Client: The target is a nuclear transport factor 2 family protein from Actinomycetes.

Target sequence: MTNKTVAGTLTALDRLEIQELTTGYGVHHDRRDFASLRECFTPDATYIMHITDGPTFGPHQGPVAIVGQIQAFKESQNDVRRHHISNIQIEPLGDDIASVLSYVLVSASDIDGLAIKTVGTYADTVVRTPAGWRIARKELQLDSTF

Starting minibinder: SEEDEGLSPEQRRRRIKQRTLLAGMVLIYALSDRIAEEPSPELEAVLAAAIEGSRDLQAGELSSADADALFASLYEEYVER

Modelled complex:
Amino acid sequence: MTNKTVAGTLTALDRLEIQELTTGYGVHHDRRDFASLRECFTPDATYIMHITDGPTFGPHQGPVAIVGQIQAFKESQNDVRRHHISNIQIEPLGDDIASVLSYVLVSASDIDGLAIKTVGTYADTVVRTPAGWRIARKELQLDSTF
Amino acid sequence: SEEDEGLSPEQRRRRIKQRTLLAGMVLIYALSDRIAEEPSPELEAVLAAAIEGSRDLQAGELSSADADALFASLYEEYVER
Repeated sequence: MTNKTVAGTLTALDRLEIQELTTGYGVHHDRRDFASLRECFTPDATYIMHITDGPTFGPHQGPVAIVGQIQAFKESQNDVRRHHISNIQIEPLGDDIASVLSYVLVSASDIDGLAIKTVGTYADTVVRTPAGWRIARKELQLDSTF
Repeated sequence: SEEDEGLSPEQRRRRIKQRTLLAGMVLIYALSDRIAEEPSPELEAVLAAAIEGSRDLQAGELSSADADALFASLYEEYVER
């Protein structure tokens, strides 16, 4: 009896809001807008980062821990980075929950030029809350260190 | 898999630098985690040193060998203890 298409439906507005949440994460990250970045997550959200042939970082639990780690890594960087999030695929898991696959390309620029620093895939779980859609789980698989 | 075979000296140096940068990330992660569990001015200063070391490595102002020694020393003293 299980059919993912039947298990839940999302309106067109839901899909647009989920896309804005997904890409907004990258914008807040790049702007160092840590308050908005924390607001992307549910209070009990988890974040895991895997580096191919490298370590796994996490899981971190809660927006403060998640964003604190992001901030610490950003402070070790001496270039300008942008998260280009694309290829967003939204799969409803219920009326108030969806999985979201997306790609990320991280560009880095400095006085010496522009480079692609790393690429990867996000596997997210997003949930509807009274305040809107929020990330309950984010799993990043990076092809190389950043 | 032929990842290491045929690498030029330049490609080997790049791979060493990447591994050293990753060691710095592991140290930064571990220190941040300990500070989140129990804040400490000493650990915060060590975290700042790890962050600066990673920045210096990326800028070419610290060699991969010196950065690796720094990261390993700080990890052993402040993370494993």

Consultant: All the structures and outcomes here are computed predictions about the interface, not measurements.

Client: The first mutant combines p.Glu3His, p.Met25Arg and p.Ser32Asp. Binder Met25 rests against target Phe57, Phe73 and Phe146, binder Ser32 grazes target Gln69 and Ala72, and binder Glu3 has no steady partner. Should I expect binding to stay intact, or change?

Consultant: Expect a large change for the worse. No credible bound arrangement emerges. Placing a charge among phenylalanines is a plausible cause, though the replacements cannot be separated.

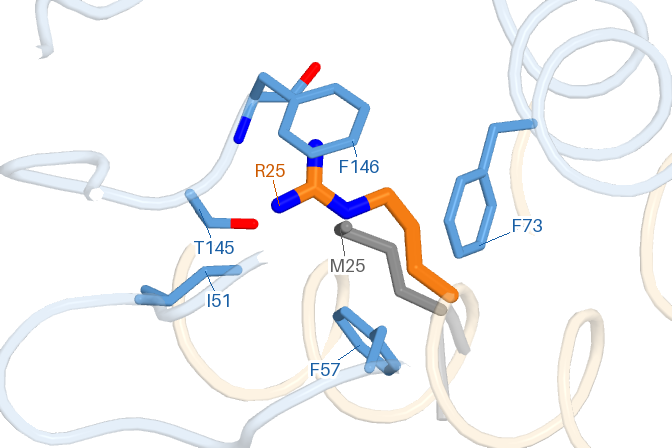
Binder p.Met25Arg is overlaid on the earlier pose, with the old side chain gray, the new orange, and target residues including Phe57, Phe73 and Phe146 blue. Dashes in these pictures mark polar contacts in a single prediction; the text goes by what most predictions agree on, which may be fewer bonds.

Client: Binder Ile28 touches target Ala72 and Phe73, and binder Ser54 brushes target Ser76. Could p.Ile28Val and p.Ser54Asp, with p.Glu3Leu off the interface, tighten the hold?

Consultant: No, a looser hold is predicted. Val28 keeps the same partners and Asp54 hydrogen-bonds to target Ser76, while binder Gln58 trades the target's Ser76 backbone for its Arg81. That shift or valine's smaller size may be responsible.

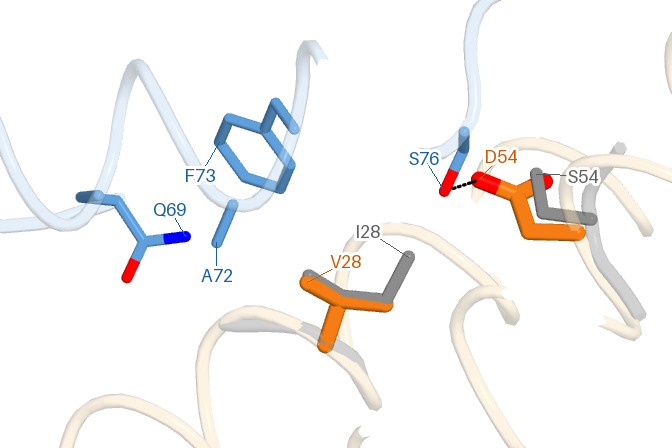
Binder p.Ile28Val and p.Ser54Asp appear with target Ala72, Phe73 and Ser76.

Client: Binder Gln18 only grazes target Thr145. Gain, loss or no change from p.Gln18Arg?

Consultant: Essentially no predicted change. Arg18 hydrogen-bonds to the backbone of target Thr52, apparently adding little. The starting design remains the reference.

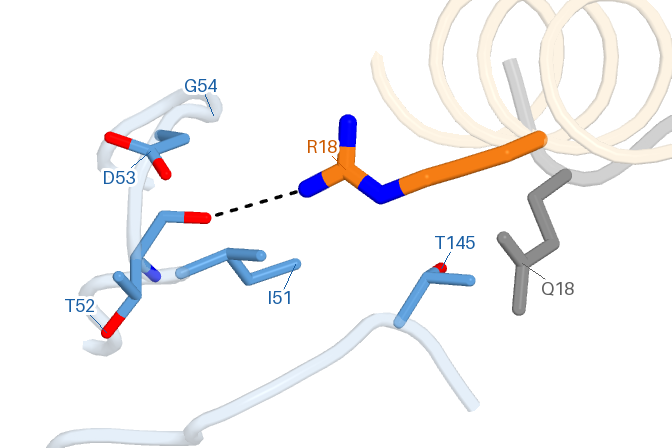
Binder p.Gln18Arg appears with target Thr52, Asp53 and Thr145.

Client: Binder Tyr29 lies against target Phe57, Gly58, His60, Gln69 and Phe73, and hydrogen-bonds to that glycine's backbone. Would you expect p.Tyr29Glu to help engagement?

Consultant: Yes, it is predicted to help greatly. Glu29 retains the backbone bond and the packing against target Phe57, His60 and Gln69. Both it and binder Asp33 now hydrogen-bond to target His60, suggesting that this polar spot prefers a carboxylate, a good hydrogen-bond acceptor, to a bulky ring. This mutant becomes the reference.

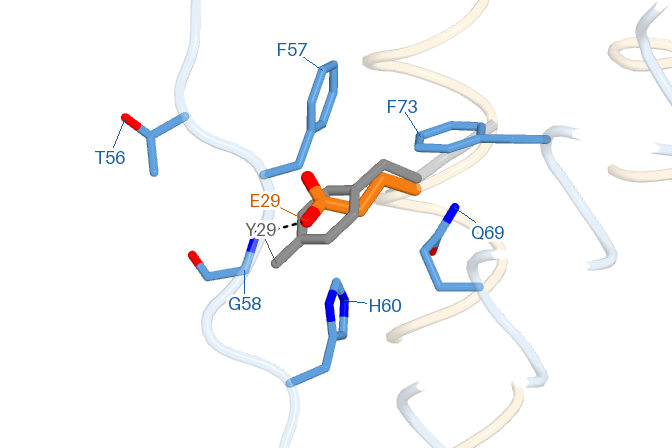
Binder p.Tyr29Glu appears with target Phe57, Gly58, His60 and Gln69.

Client: Binder Leu22 touches target Pro55 and Thr145, binder Glu29 has those bonds, and binder Ala59 skims target Asn78. Might p.Leu22Ile, p.Glu29Thr and p.Ala59Gln together bind more poorly?

Consultant: Yes, much poorer binding is expected. Ile22 keeps its neighbours and Gln59 settles against target Asn78. Thr29 bonds to target Gln69 but seems too short to reach Gly58 and His60, which may contribute.

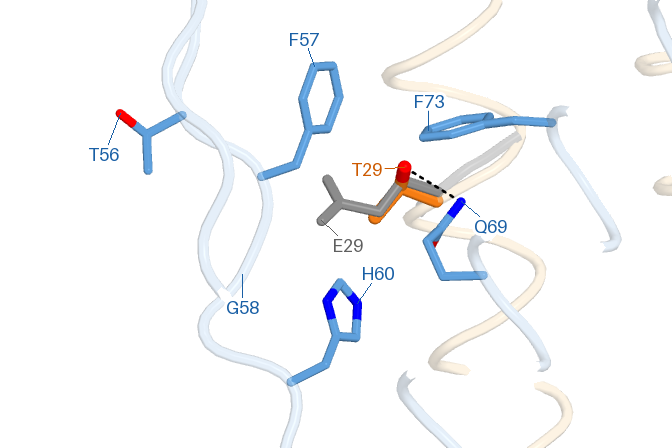
Binder p.Glu29Thr appears with target Gly58, His60 and Gln69.

Client: Binder Val26 contacts target Pro55 and Phe57, while binder Glu29 and Gln58 bond to the target backbone at Gly58 and Ser76. Compared with the reference, do p.Val26Leu, p.Glu29Lys and p.Gln58Arg improve binding?

Consultant: No, predicted binding declines. Leu26 and Lys29 preserve the packing, but the hydrogen bonds to target Gly58 and His60 disappear. Arg58 adds a bond to the backbone of target Phe146, yet sits near the target's positive Arg81 and Lys117. Lost bonds and repulsion could both matter.

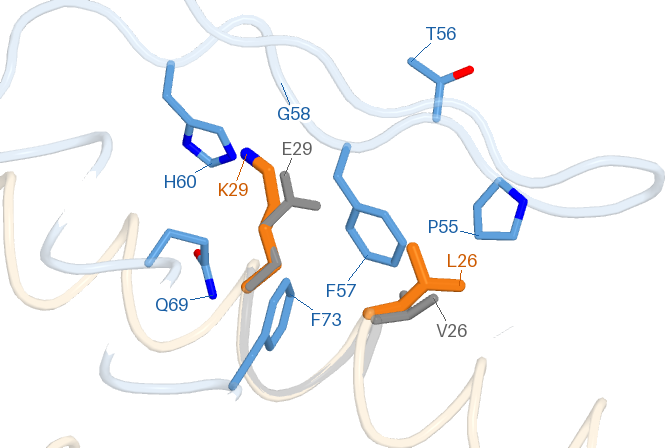
Binder p.Glu29Lys and p.Val26Leu appear with target Pro55, Phe57 and His60.

Client: Binder Arg55 hydrogen-bonds to target Glu75, Gln77 and Asn78, and binder Gln18 and Leu22 lie by target Thr145. Should p.Gln18Tyr, p.Leu22Lys and p.Arg55Lys leave binding intact, or change it?

Consultant: The prediction is a change, much for the worse, with no reliable placement of the binder. Lysine may replace neither leucine's nonpolar packing nor arginine's branched hydrogen bonding, but no single cause is isolated.

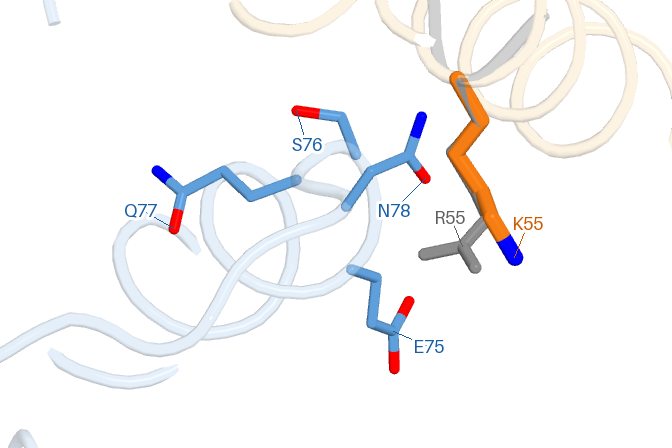
Binder p.Arg55Lys is overlaid on the earlier pose beside target Glu75, Ser76, Gln77 and Asn78.

Client: Binder Ile28 sits on target Ala72 and Phe73, whereas binder Ile35 and Tyr75 lack steady contacts. Could p.Ile28Met, p.Ile35Glu and p.Tyr75Arg give a tighter hold?

Consultant: No, the modelled hold is far looser. Met28 swaps target Ala72 for Ser76, and hydrogen bonds from binder Asp33 to target His60 and binder Arg55 to target Asn78 vanish. The new charges stay off the interface, but might unsettle the binder's own helices.

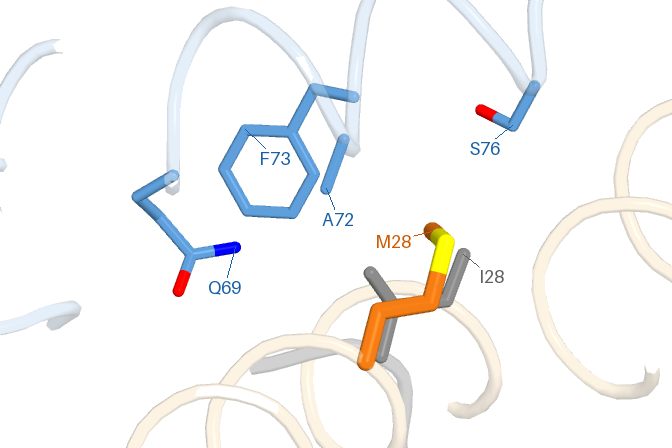
Binder p.Ile28Met appears with target Ala72, Phe73 and Ser76.

Client: Binder Asp33 bonds to target His60, binder Ile51 leans on target Glu75 and Ser76, and binder Val46 has no lasting contact. Gain, loss or no change from p.Asp33Asn, p.Val46Ala and p.Ile51Leu?

Consultant: No real change is computed. Leu51 keeps the same partners, and Asn33 hardly reaches target His60, so the aspartate's bond appears dispensable.

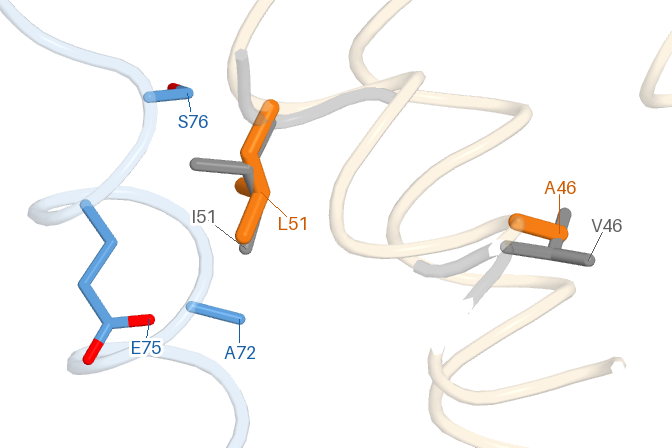
Binder p.Ile51Leu and p.Val46Ala appear with target Ala72, Glu75 and Ser76.

Client: Binder Met25 nestles among target Phe57, Phe73 and Phe146. Would you expect p.Met25Ile to help?

Consultant: No, it is expected to hinder engagement. Ile25 touches the same rings, so the contacts don't explain it. Flexible, unbranched methionine may simply fit better.

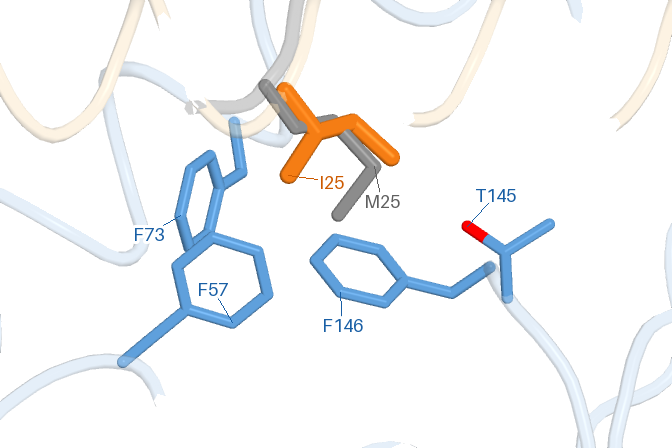
Binder p.Met25Ile appears with target Phe57, Phe73 and Phe146.

Client: Might p.Ile51Tyr, where the binder meets target Glu75 and Ser76, bind more poorly?

Consultant: Yes, poorer binding is expected. Tyr51 also reaches target Ala72, but binder Arg55 loses hydrogen bonds to target Gln77 and Asn78. The Leu51 mutant loses those without penalty, so the rigid ring's bulk is a likelier cause.

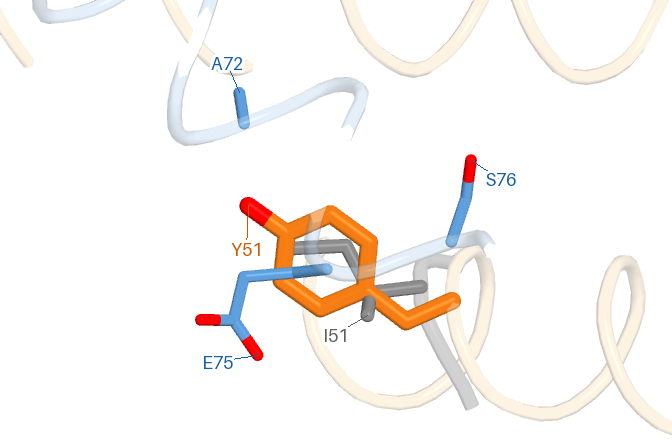
Binder p.Ile51Tyr appears with target Ala72, Glu75 and Ser76.

Client: Binder Val26, Ile28 and Glu29 cover a target surface including Phe57, Phe73 and His60. Against the reference, is binding improved by p.Val26Glu, p.Ile28Asp and p.Glu29Pro?

Consultant: No, predicted binding declines sharply, leaving no trustworthy complex. Proline probably disturbs the helix, and the acids would face nonpolar surface.

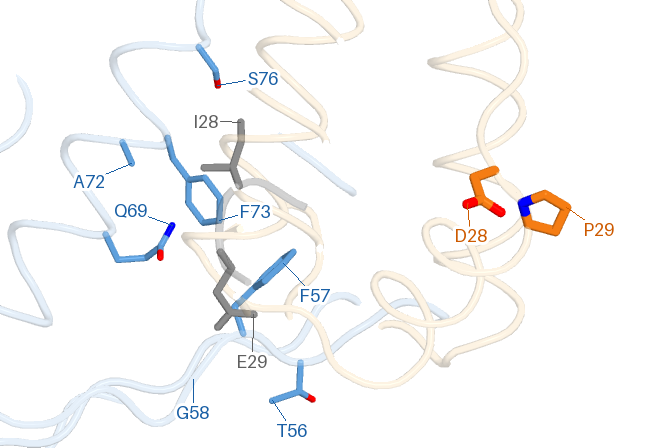
Binder p.Glu29Pro and p.Ile28Asp are overlaid on the earlier pose near target Phe57, Ala72 and Phe73.

Client: Binder Glu29 bonds to target Gly58 and His60. Should I expect p.Glu29Ile alone to leave binding intact, or change it?

Consultant: Expect it to change greatly, for the worse. Ile29 lies against target Phe57, Gln69 and Phe73, but its side chain cannot hydrogen-bond. Packing alone seems no substitute for glutamate's polar contacts.

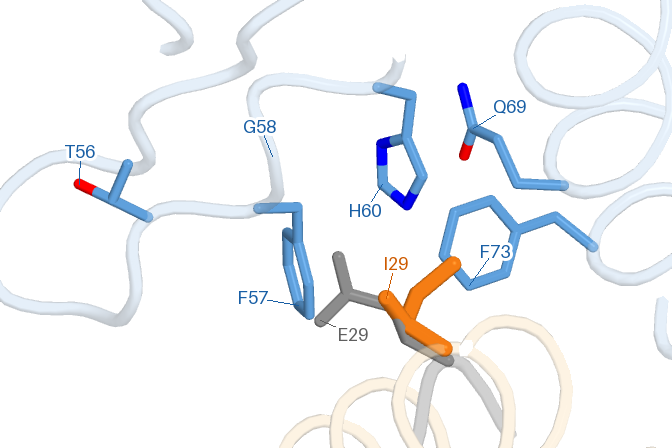
Binder p.Glu29Ile appears with target Phe57, His60, Gln69 and Phe73.

Client: Binder Met25 meets the target's phenylalanines, binder Glu29 its His60, and binder Gln58 its Ser76 backbone. Could p.Met25Tyr, p.Glu29Pro and p.Gln58Glu tighten the hold?

Consultant: No, the predicted hold is much looser, with no dependable binding position. Proline is again a suspect, although tyrosine could also crowd the rings.

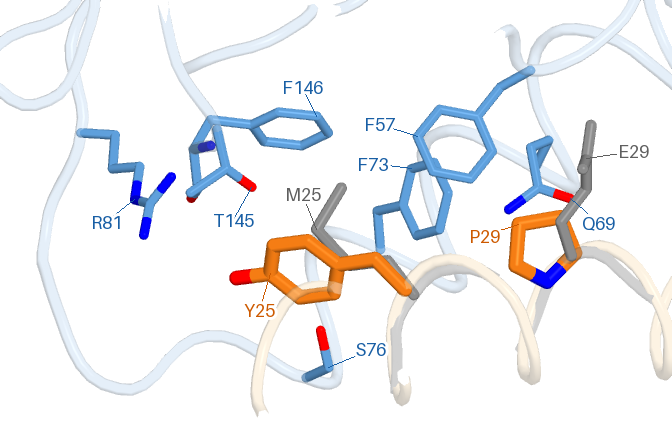
Binder p.Met25Tyr and p.Glu29Pro are overlaid on the earlier pose near target Phe57, Phe73 and Phe146.

Client: Binder Leu22 touches target Pro55 and Thr145, binder Val26 target Pro55 and Phe57, and binder Ile51 target Glu75 and Ser76. Gain, loss or no change from p.Leu22Tyr, p.Val26Lys and p.Ile51Lys?

Consultant: A predicted gain. Tyr22 keeps leucine's partners and spreads onto the target's Ile51 and Gly54. Lys26 stays against target Phe57 while hydrogen-bonding to the backbone of target Thr56, and Lys51 forms a salt bridge with target Glu75. Broader packing and well-placed polar tips may each help, but their shares are unknown. All three carry forward into the new reference.

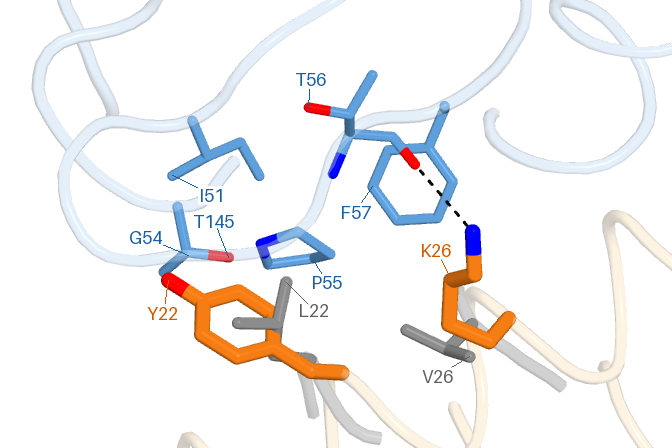
Binder p.Leu22Tyr and p.Val26Lys appear with target Ile51, Gly54, Pro55, Thr56 and Phe57.

Client: Binder Gln18 still just brushes target Thr145. Might the p.Gln18Leu mutant bind more poorly?

Consultant: Yes, far poorer binding is expected. The binder sits differently, with Leu18 against target Gln69 and Ala72. An added greasy side chain may favor a competing arrangement.

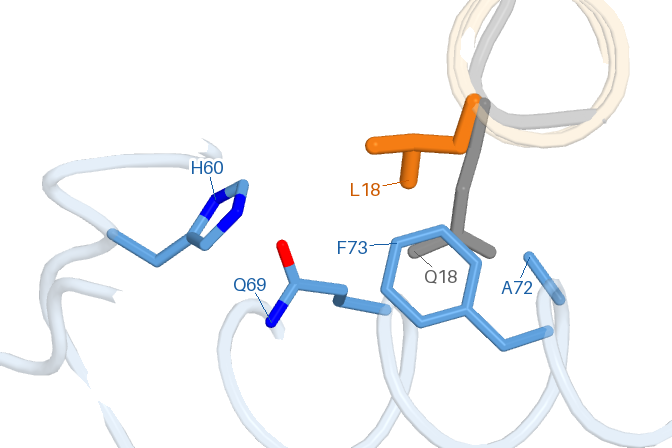
Binder p.Gln18Leu appears near target Gln69 and Ala72, with the old binder overlaid on the new pose.

Client: Binder Leu21 and Ser54 graze target Thr145 and Ser76 respectively, and binder Asp33 bonds to target His60. Would p.Leu21Gly, p.Asp33Tyr and p.Ser54Asp help engagement?

Consultant: No, they are predicted to hinder it severely. Tyr33 bonds to target His60 and Asp54 to target Ser76, but binder Lys51 and Gln58 lose contacts with that serine. As earlier, Asp54 may compete with its neighbours, and glycine may weaken the helix.

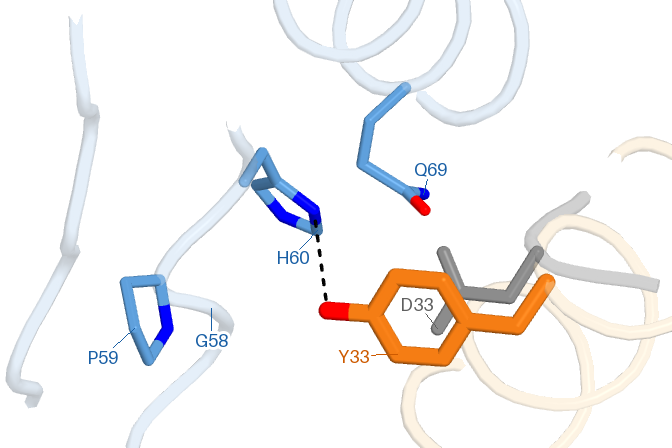
Binder p.Asp33Tyr appears with target Pro59, His60 and Gln69.

Client: Binder Gln18 makes only glancing contact with target Thr145. Compared with the present reference, does p.Gln18Arg improve binding?

Consultant: No, predicted binding is on a par. Arg18 finds no steady partner and probably faces solvent, so the reference stands.

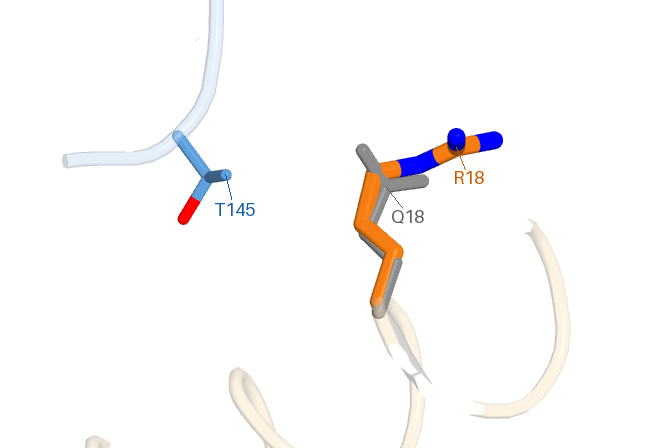
Binder p.Gln18Arg appears with target Thr145.

Client: Which design is best overall?

Consultant: The one carrying p.Leu22Tyr, p.Val26Lys, p.Tyr29Glu and p.Ile51Lys. It is predicted to bind far better than the start, with a confidently modelled interface.

Final sequence: SEEDEGLSPEQRRRRIKQRTLYAGMKLIEALSDRIAEEPSPELEAVLAAAKEGSRDLQAGELSSADADALFASLYEEYVER

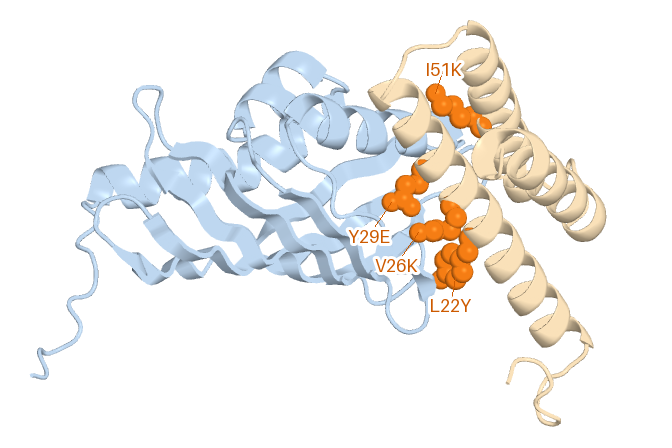
The final complex shows the target pale blue, the binder pale orange, and side chains differing from the start as orange spheres.

Client: What does this target want from a binder?

Consultant: The predictions favor a nonpolar centre on the binder's first helix, with flexible Met25 and Ile28 against the target's phenylalanine patch. Beside it, binder Glu29 is the best-supported choice, bonding to target Gly58 and His60. As a group, they also favor binder Tyr22 over target Pro55, binder Lys26 reaching the target backbone, and binder Lys51 opposite target Glu75. On the second helix, binder Arg55 and Gln58 supply hydrogen bonds along target residues 75 to 78.

They disfavor isoleucine at binder positions 25 and 29, tyrosine at 51 and leucine at 18. Combined mutants suggest, less certainly, avoiding charges at binder positions 25 and 28, aspartate at 54, arginine at 58, and proline or glycine within the binding helix.